Side-chain replacements in a minibinder against the tail terminator

A lone phenylalanine marks the binding site on the tail terminator protein. It is the only aromatic residue in a patch of strands and loops where aliphatic side chains mix with polar ones. The binder is a 63-residue miniprotein. Every structure and binding effect described here is a computational prediction, and none comes from experiment.

Target sequence: MTADNELVELRGELADVIAGPMPADLTVYDHVPARVQLPAAFVMAGQPYLEAGQSFGSSIVRYGVVLLTQPSLNADETDQLDRQLMRIQRRLLAAGYVVERIDRPEIQDLNGAEVLATALNVALDAAFD

Starting binder sequence: SIPIVRLTKKQALEKAKEEGLMKPEEVEEVMKEEEFTPSIIAILYAILVFLQEKFNVIVIIEN

The binder's third helix lies across the target's strands, with Ala46 against that phenylalanine, target Phe42. Its second helix and a preceding loop meet the target loop running from Val32 to Ala34. Each design is made from the current lead, the best design so far, which is initially the starting sequence.

Design 1. Changing binder methionine 22 to phenylalanine and lysine 54 to tyrosine makes the modelled interface deteriorate sharply. Met22, in a loop, rests on target Val32, while Lys54, on the third helix, only grazes target Gln47. The variant cannot be placed reliably on the target, and this design alone cannot show which replacement is responsible.

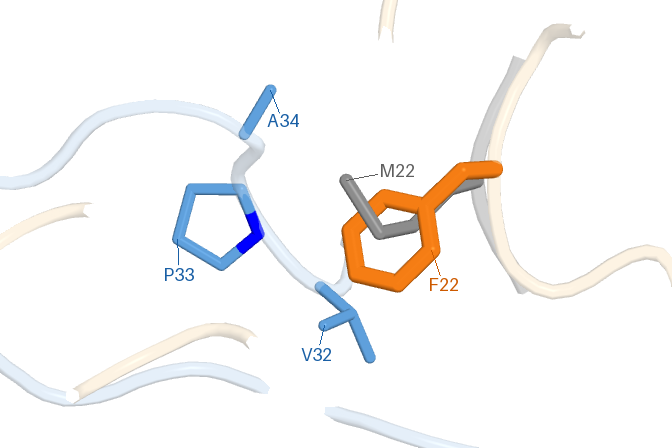
Methionine 22 to phenylalanine beside target Val32, Pro33 and Ala34, with the old side chain gray, the new one orange and the target's residues blue. Dashes in these pictures mark polar contacts in a single prediction; some don't hold up in repeat predictions, and the text doesn't count them.

Design 2. With methionine 22 to valine, the binder is predicted to bind more weakly. Valine still touches target Val32, but binder Leu21, Glu26 and Glu29 lose their contacts with target Val32, Pro33 and Ala34, respectively. New hydrogen bonds to target Asn111, from binder Lys9 and the Phe36 backbone, apparently do not compensate. A short, branched side chain may seat this edge less well than methionine.

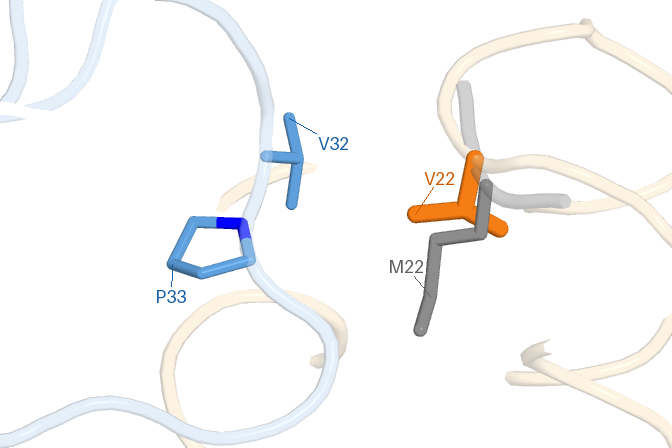
Methionine 22 to valine, with target Val32 and Pro33.

Design 3. Alanine 42 to isoleucine is expected to hurt binding severely. Ala42, on the third helix, puts its methyl group against target Leu68, whereas the isoleucine variant has no dependable bound arrangement. The helix probably lies too close to the strand here to accept more bulk.

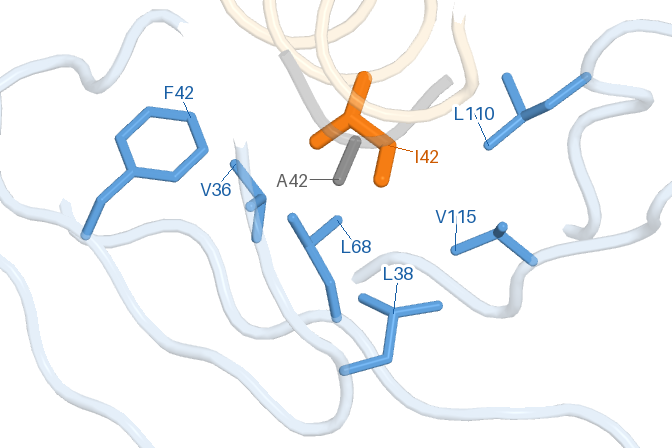
Alanine 42 to isoleucine among target residues including Leu38, Phe42 and Leu68.

Design 4. Computed binding goes down steeply with phenylalanine 50 to leucine. The ring of Phe50, on the third helix, lies against target Met44, and with leucine the model finds no convincing complex. Aromatic rings pair well with methionine's polarizable sulfur, so hydrophobicity alone may not be enough.

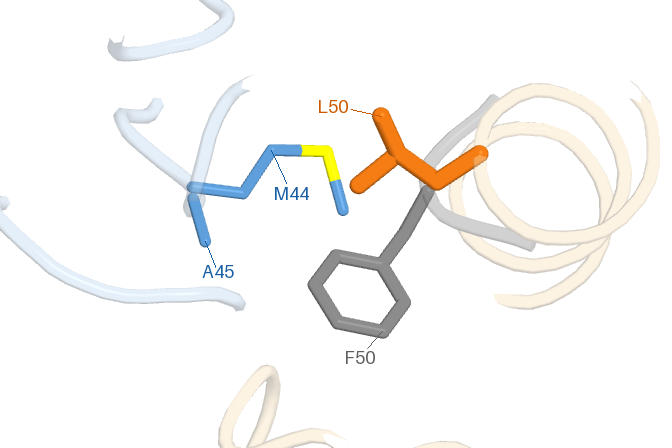
Phenylalanine 50 to leucine, with target Met44 and Ala45.

Design 5. Isoleucine 41 to tryptophan, together with phenylalanine 50 to histidine, is predicted to weaken binding greatly. Ile41, on the third helix, nestles against target Leu110, Ala113 and Val115, while Phe50 covers target Met44. The variant's placement is uncertain. Tryptophan may be too large and histidine too polar, but their effects cannot be separated.

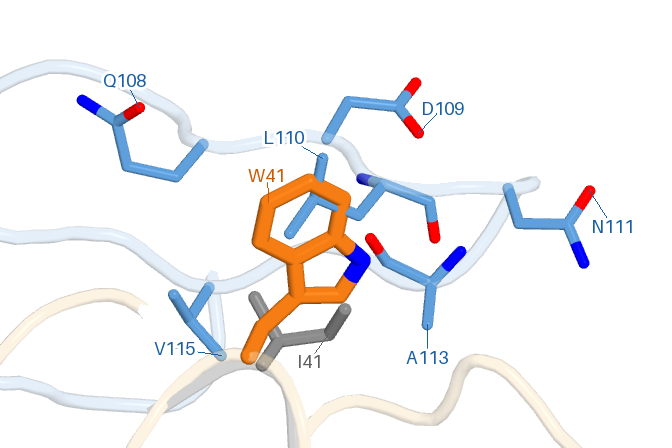
Isoleucine 41 to tryptophan, laid onto the earlier design's pose near target Leu110, Ala113 and Val115.

Design 6. The modelled interface deteriorates badly on changing alanine 42 to tyrosine. No trustworthy complex emerges to show what becomes of the contact with target Leu68. As with isoleucine, crowding is the likely cause.

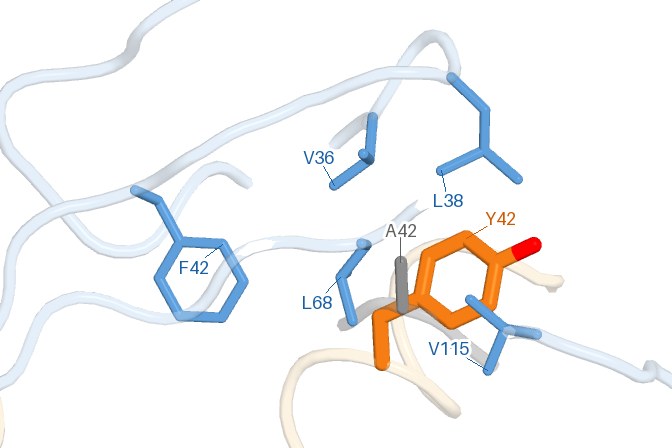
Alanine 42 to tyrosine, with target Val36, Leu38, Phe42, Leu68 and Val115.

Design 7. Methionine 22 to phenylalanine, now alone, makes the design far less likely to bind, by the model. Again the binder has no reliable placement, so this replacement suffices to cause a loss like that in design 1. Methionine's flexible chain may fit against target Val32 in a way that neither a rigid ring nor valine can copy.

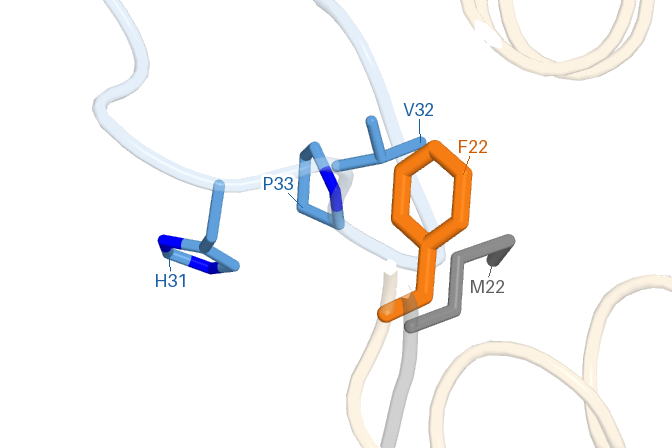
Methionine 22 to phenylalanine, laid onto the earlier design's pose beside target His31, Val32 and Pro33.

Design 8. Changing valine 30 to tyrosine sends computed binding far down. Val30, on the second helix, touches target Ala34, and the tyrosine variant cannot be positioned with confidence. A large ring with a hydroxyl may not fit against this loop. The starting sequence remains the current lead.

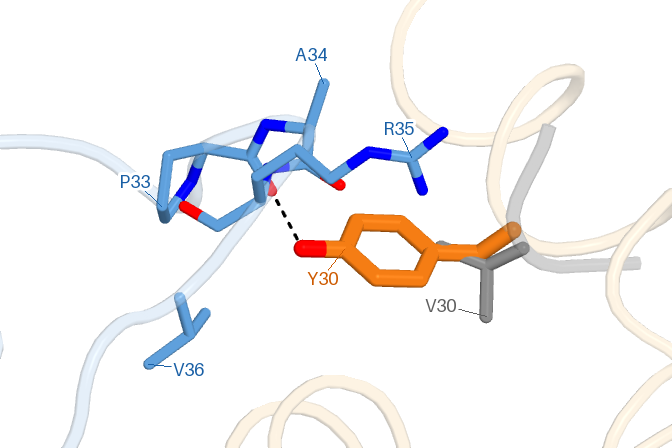
Valine 30 to tyrosine beside target Pro33, Ala34, Arg35 and Val36.

Design 9. With serine 39 to glutamate, the modelled interface improves. Ser39, early in the third helix, forms a hydrogen bond to the backbone of target Val36, whereas glutamate only brushes target Val36 and Leu38. These contacts do not explain the gain, although glutamate generally suits the first turn of a helix. This design becomes the current lead.

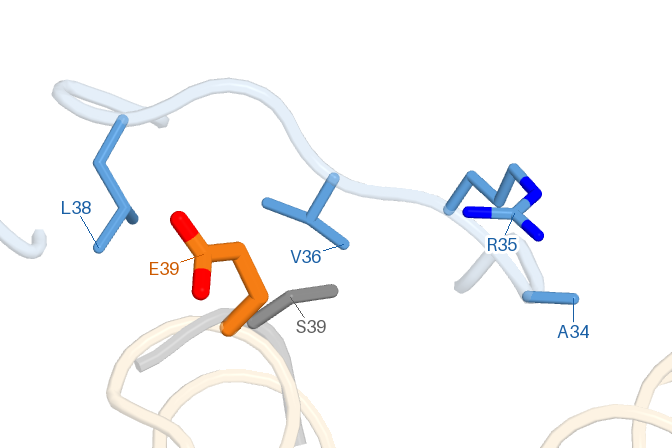
Serine 39 to glutamate, with target Ala34, Arg35, Val36 and Leu38.

Design 10. Alanine 42 to tyrosine, this time with Glu39 present, is predicted to make binding much weaker. Tyrosine trades alanine's contact with target Leu68 for target Leu38 and Val115, plus a hydrogen bond to Gln70. The binder shifts, and its Phe36, Pro38 and Ile41 part from target Leu110, Gln70 and Val115, respectively. The ring seems to gain its own contacts by displacing its neighbors, and Ala42 stays.

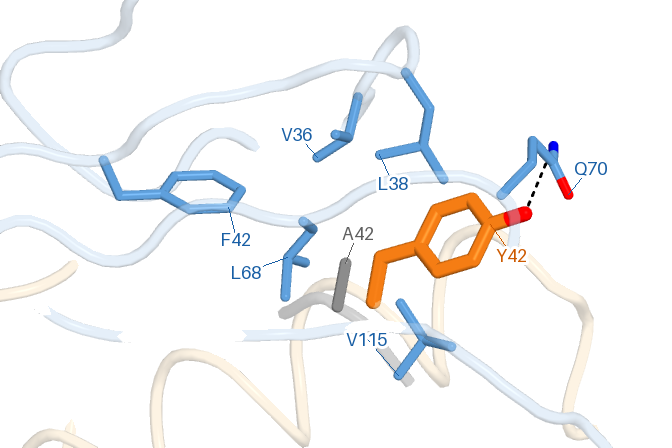
Alanine 42 to tyrosine among target residues including Leu38, Leu68, Gln70 and Val115.

Design 11. Lysine 54 to leucine is expected to hurt binding greatly. Both side chains make only glancing contact with target Gln47, so the contacts leave the drop unexplained. Losing the charge or exposing a greasy side chain could matter, and lysine is retained.

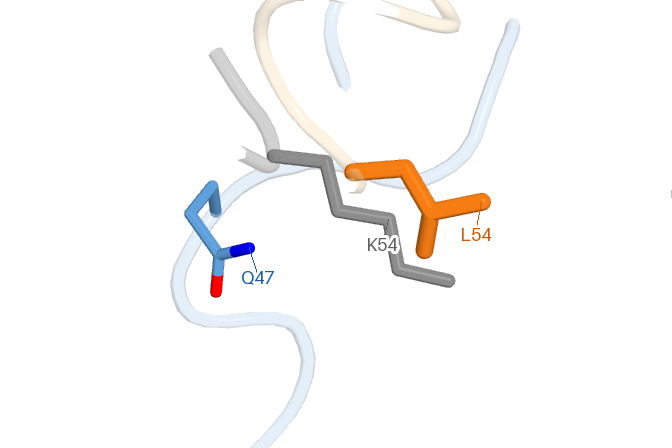
Lysine 54 to leucine beside target Gln47.

Design 12. Computed binding goes up with isoleucine 41 to valine. Valine keeps the contacts with target Leu110, Ala113 and Val115 and also reaches Gln108. Being one carbon smaller, it may let the helix settle more comfortably while preserving a branched, nonpolar surface. Val41 joins Glu39 in the current lead.

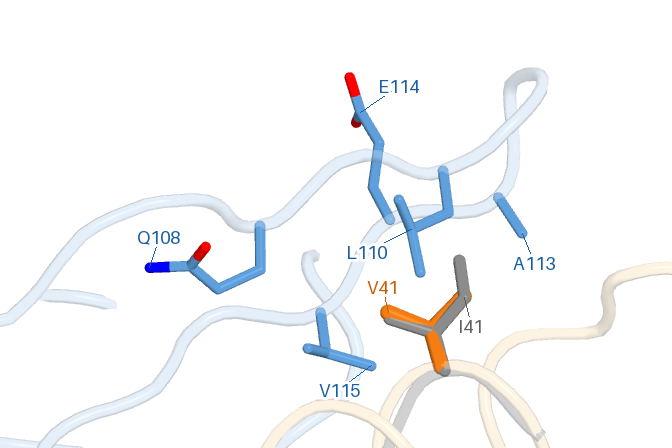
Isoleucine 41 to valine, with target Gln108, Leu110, Ala113 and Val115.

Design 13. The design combining glutamate 26 to aspartate with leucine 48 to lysine is predicted to bind more tightly. On the second helix, the shorter Asp26 keeps target Ala34 but lets go of Pro33. On the third, Lys48 skims target Gln108, where leucine had no consistent partner. Binder Tyr45, Ala46 and Val49 gain target Thr118, Val32 and Ala119, respectively, while binder Ile43 leaves Val32. This suggests a small reseating of the third helix, though neither replacement can be credited alone. Both pass into the current lead.

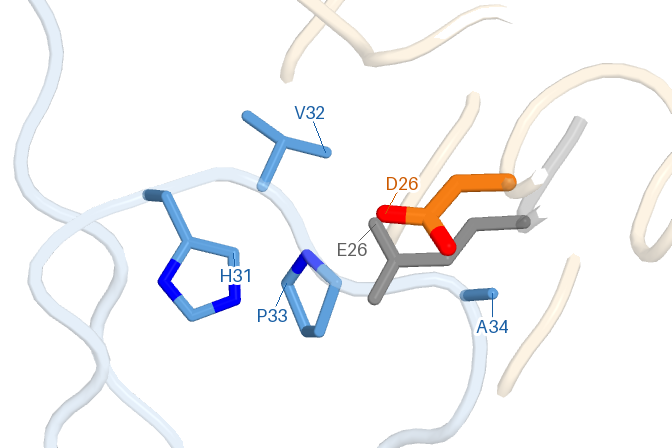
Glutamate 26 to aspartate beside target His31, Val32, Pro33 and Ala34.

Design 14. Phenylalanine 36 to proline leaves computed binding about the same. Either residue in this binder loop touches target Leu110 and Asn111, although with proline, binder Val41 loses Leu110. An aromatic ring seems unnecessary here, but the current lead keeps Phe36.

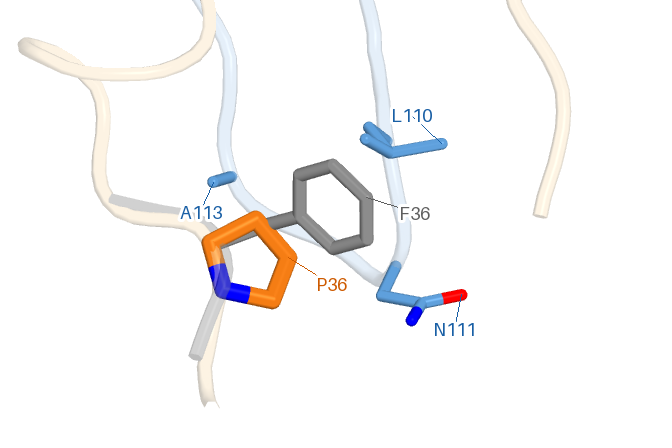
Phenylalanine 36 to proline, with target Leu110, Asn111 and Ala113.

Design 15. Changing alanine 46 to valine makes the design less likely to bind, by the model. Valine stays on target Phe42 but exchanges Val32 for Val66. Binder Asp26 and Ile43 regain target Pro33 and Val32, while binder Leu21, Glu29 and Glu39 lose target Met44, Arg35 and Val36, respectively. The extra methyl groups probably disturb the fit across the site, and alanine is kept.

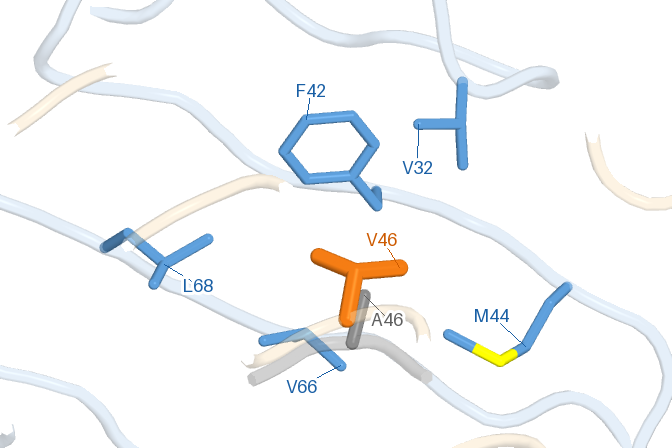
Alanine 46 to valine among target Val32, Phe42, Met44, Val66 and Leu68.

Design 16. Valine 30 to leucine is expected neither to help nor to hurt. Leucine maintains the contact with target Ala34, though binder Glu29 no longer rests against target Ala34 and Arg35. The position appears to accept a slightly larger aliphatic group, unlike tyrosine's ring. The current lead is unchanged.

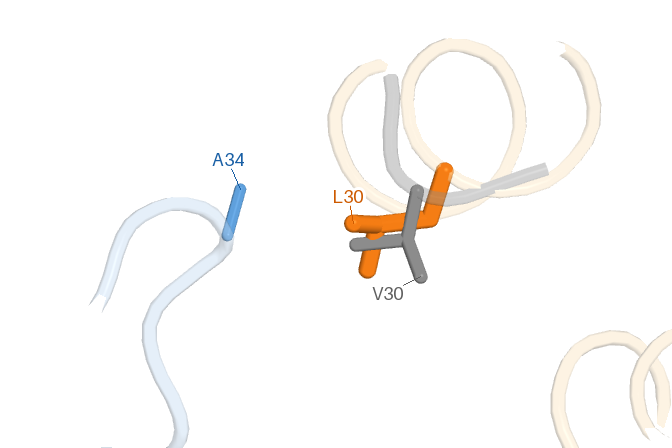
Valine 30 to leucine beside target Ala34.

Design 17. With glutamate 53 to aspartate, the modelled interface holds roughly steady. Both acids form a salt bridge from the third helix to target Arg101, suggesting that the pairing tolerates a shorter side chain. Glu53 stays.

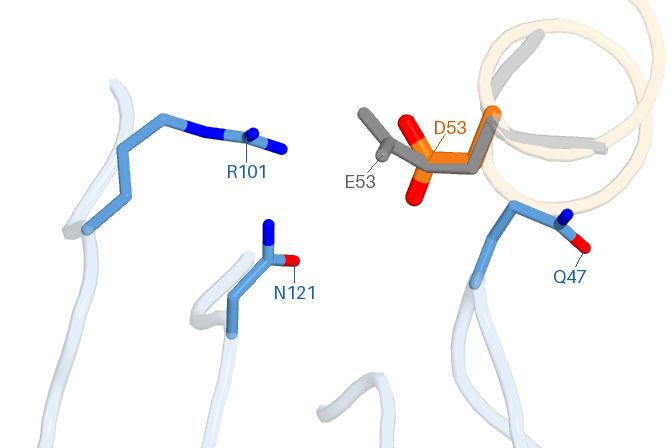
Glutamate 53 to aspartate, with target Gln47, Arg101 and Asn121.

The best overall is design 13, which is predicted to bind far more tightly than the start. It carries glutamate 26 to aspartate, serine 39 to glutamate, isoleucine 41 to valine and leucine 48 to lysine. Its confidently modelled interface also includes a salt bridge between binder Glu29 and target Arg35.

Final binder sequence: SIPIVRLTKKQALEKAKEEGLMKPEDVEEVMKEEEFTPEIVAILYAIKVFLQEKFNVIVIIEN

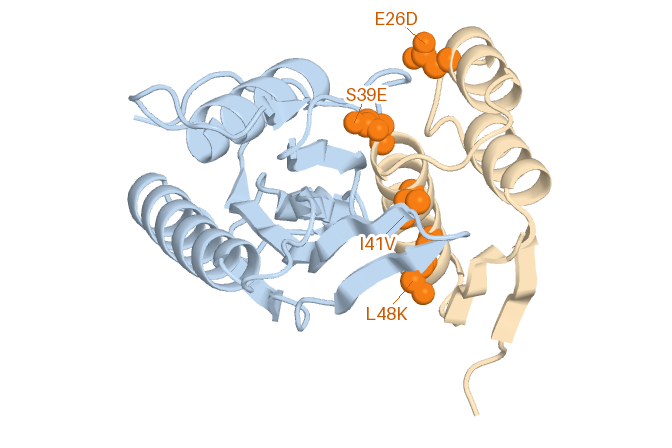
The whole final complex, with the target pale blue, the binder pale orange and the side chains that differ from the start as orange spheres.

Against this target, the predictions favor a closely fitting helix with small side chains at its center: binder Ala42 against target Leu68, and Ala46 against target Phe42 and Val32. Around them, they favor a compact valine at binder position 41, facing target Leu110, Ala113 and Val115, and phenylalanine at 50, over target Met44. Binder Tyr45 and Val49 extend the packing across the strands, though neither is varied here.

At the binder's edges, the predictions favor flexible methionine at 22, glutamate at 39, lysine at 54, and Asp26 together with Lys48. They accept valine or leucine at 30, phenylalanine or proline at 36, and either acid at 53 opposite target Arg101. They disfavor added bulk at 42 or 46, phenylalanine or valine at 22, tyrosine at 30, and leucine at 50 or 54.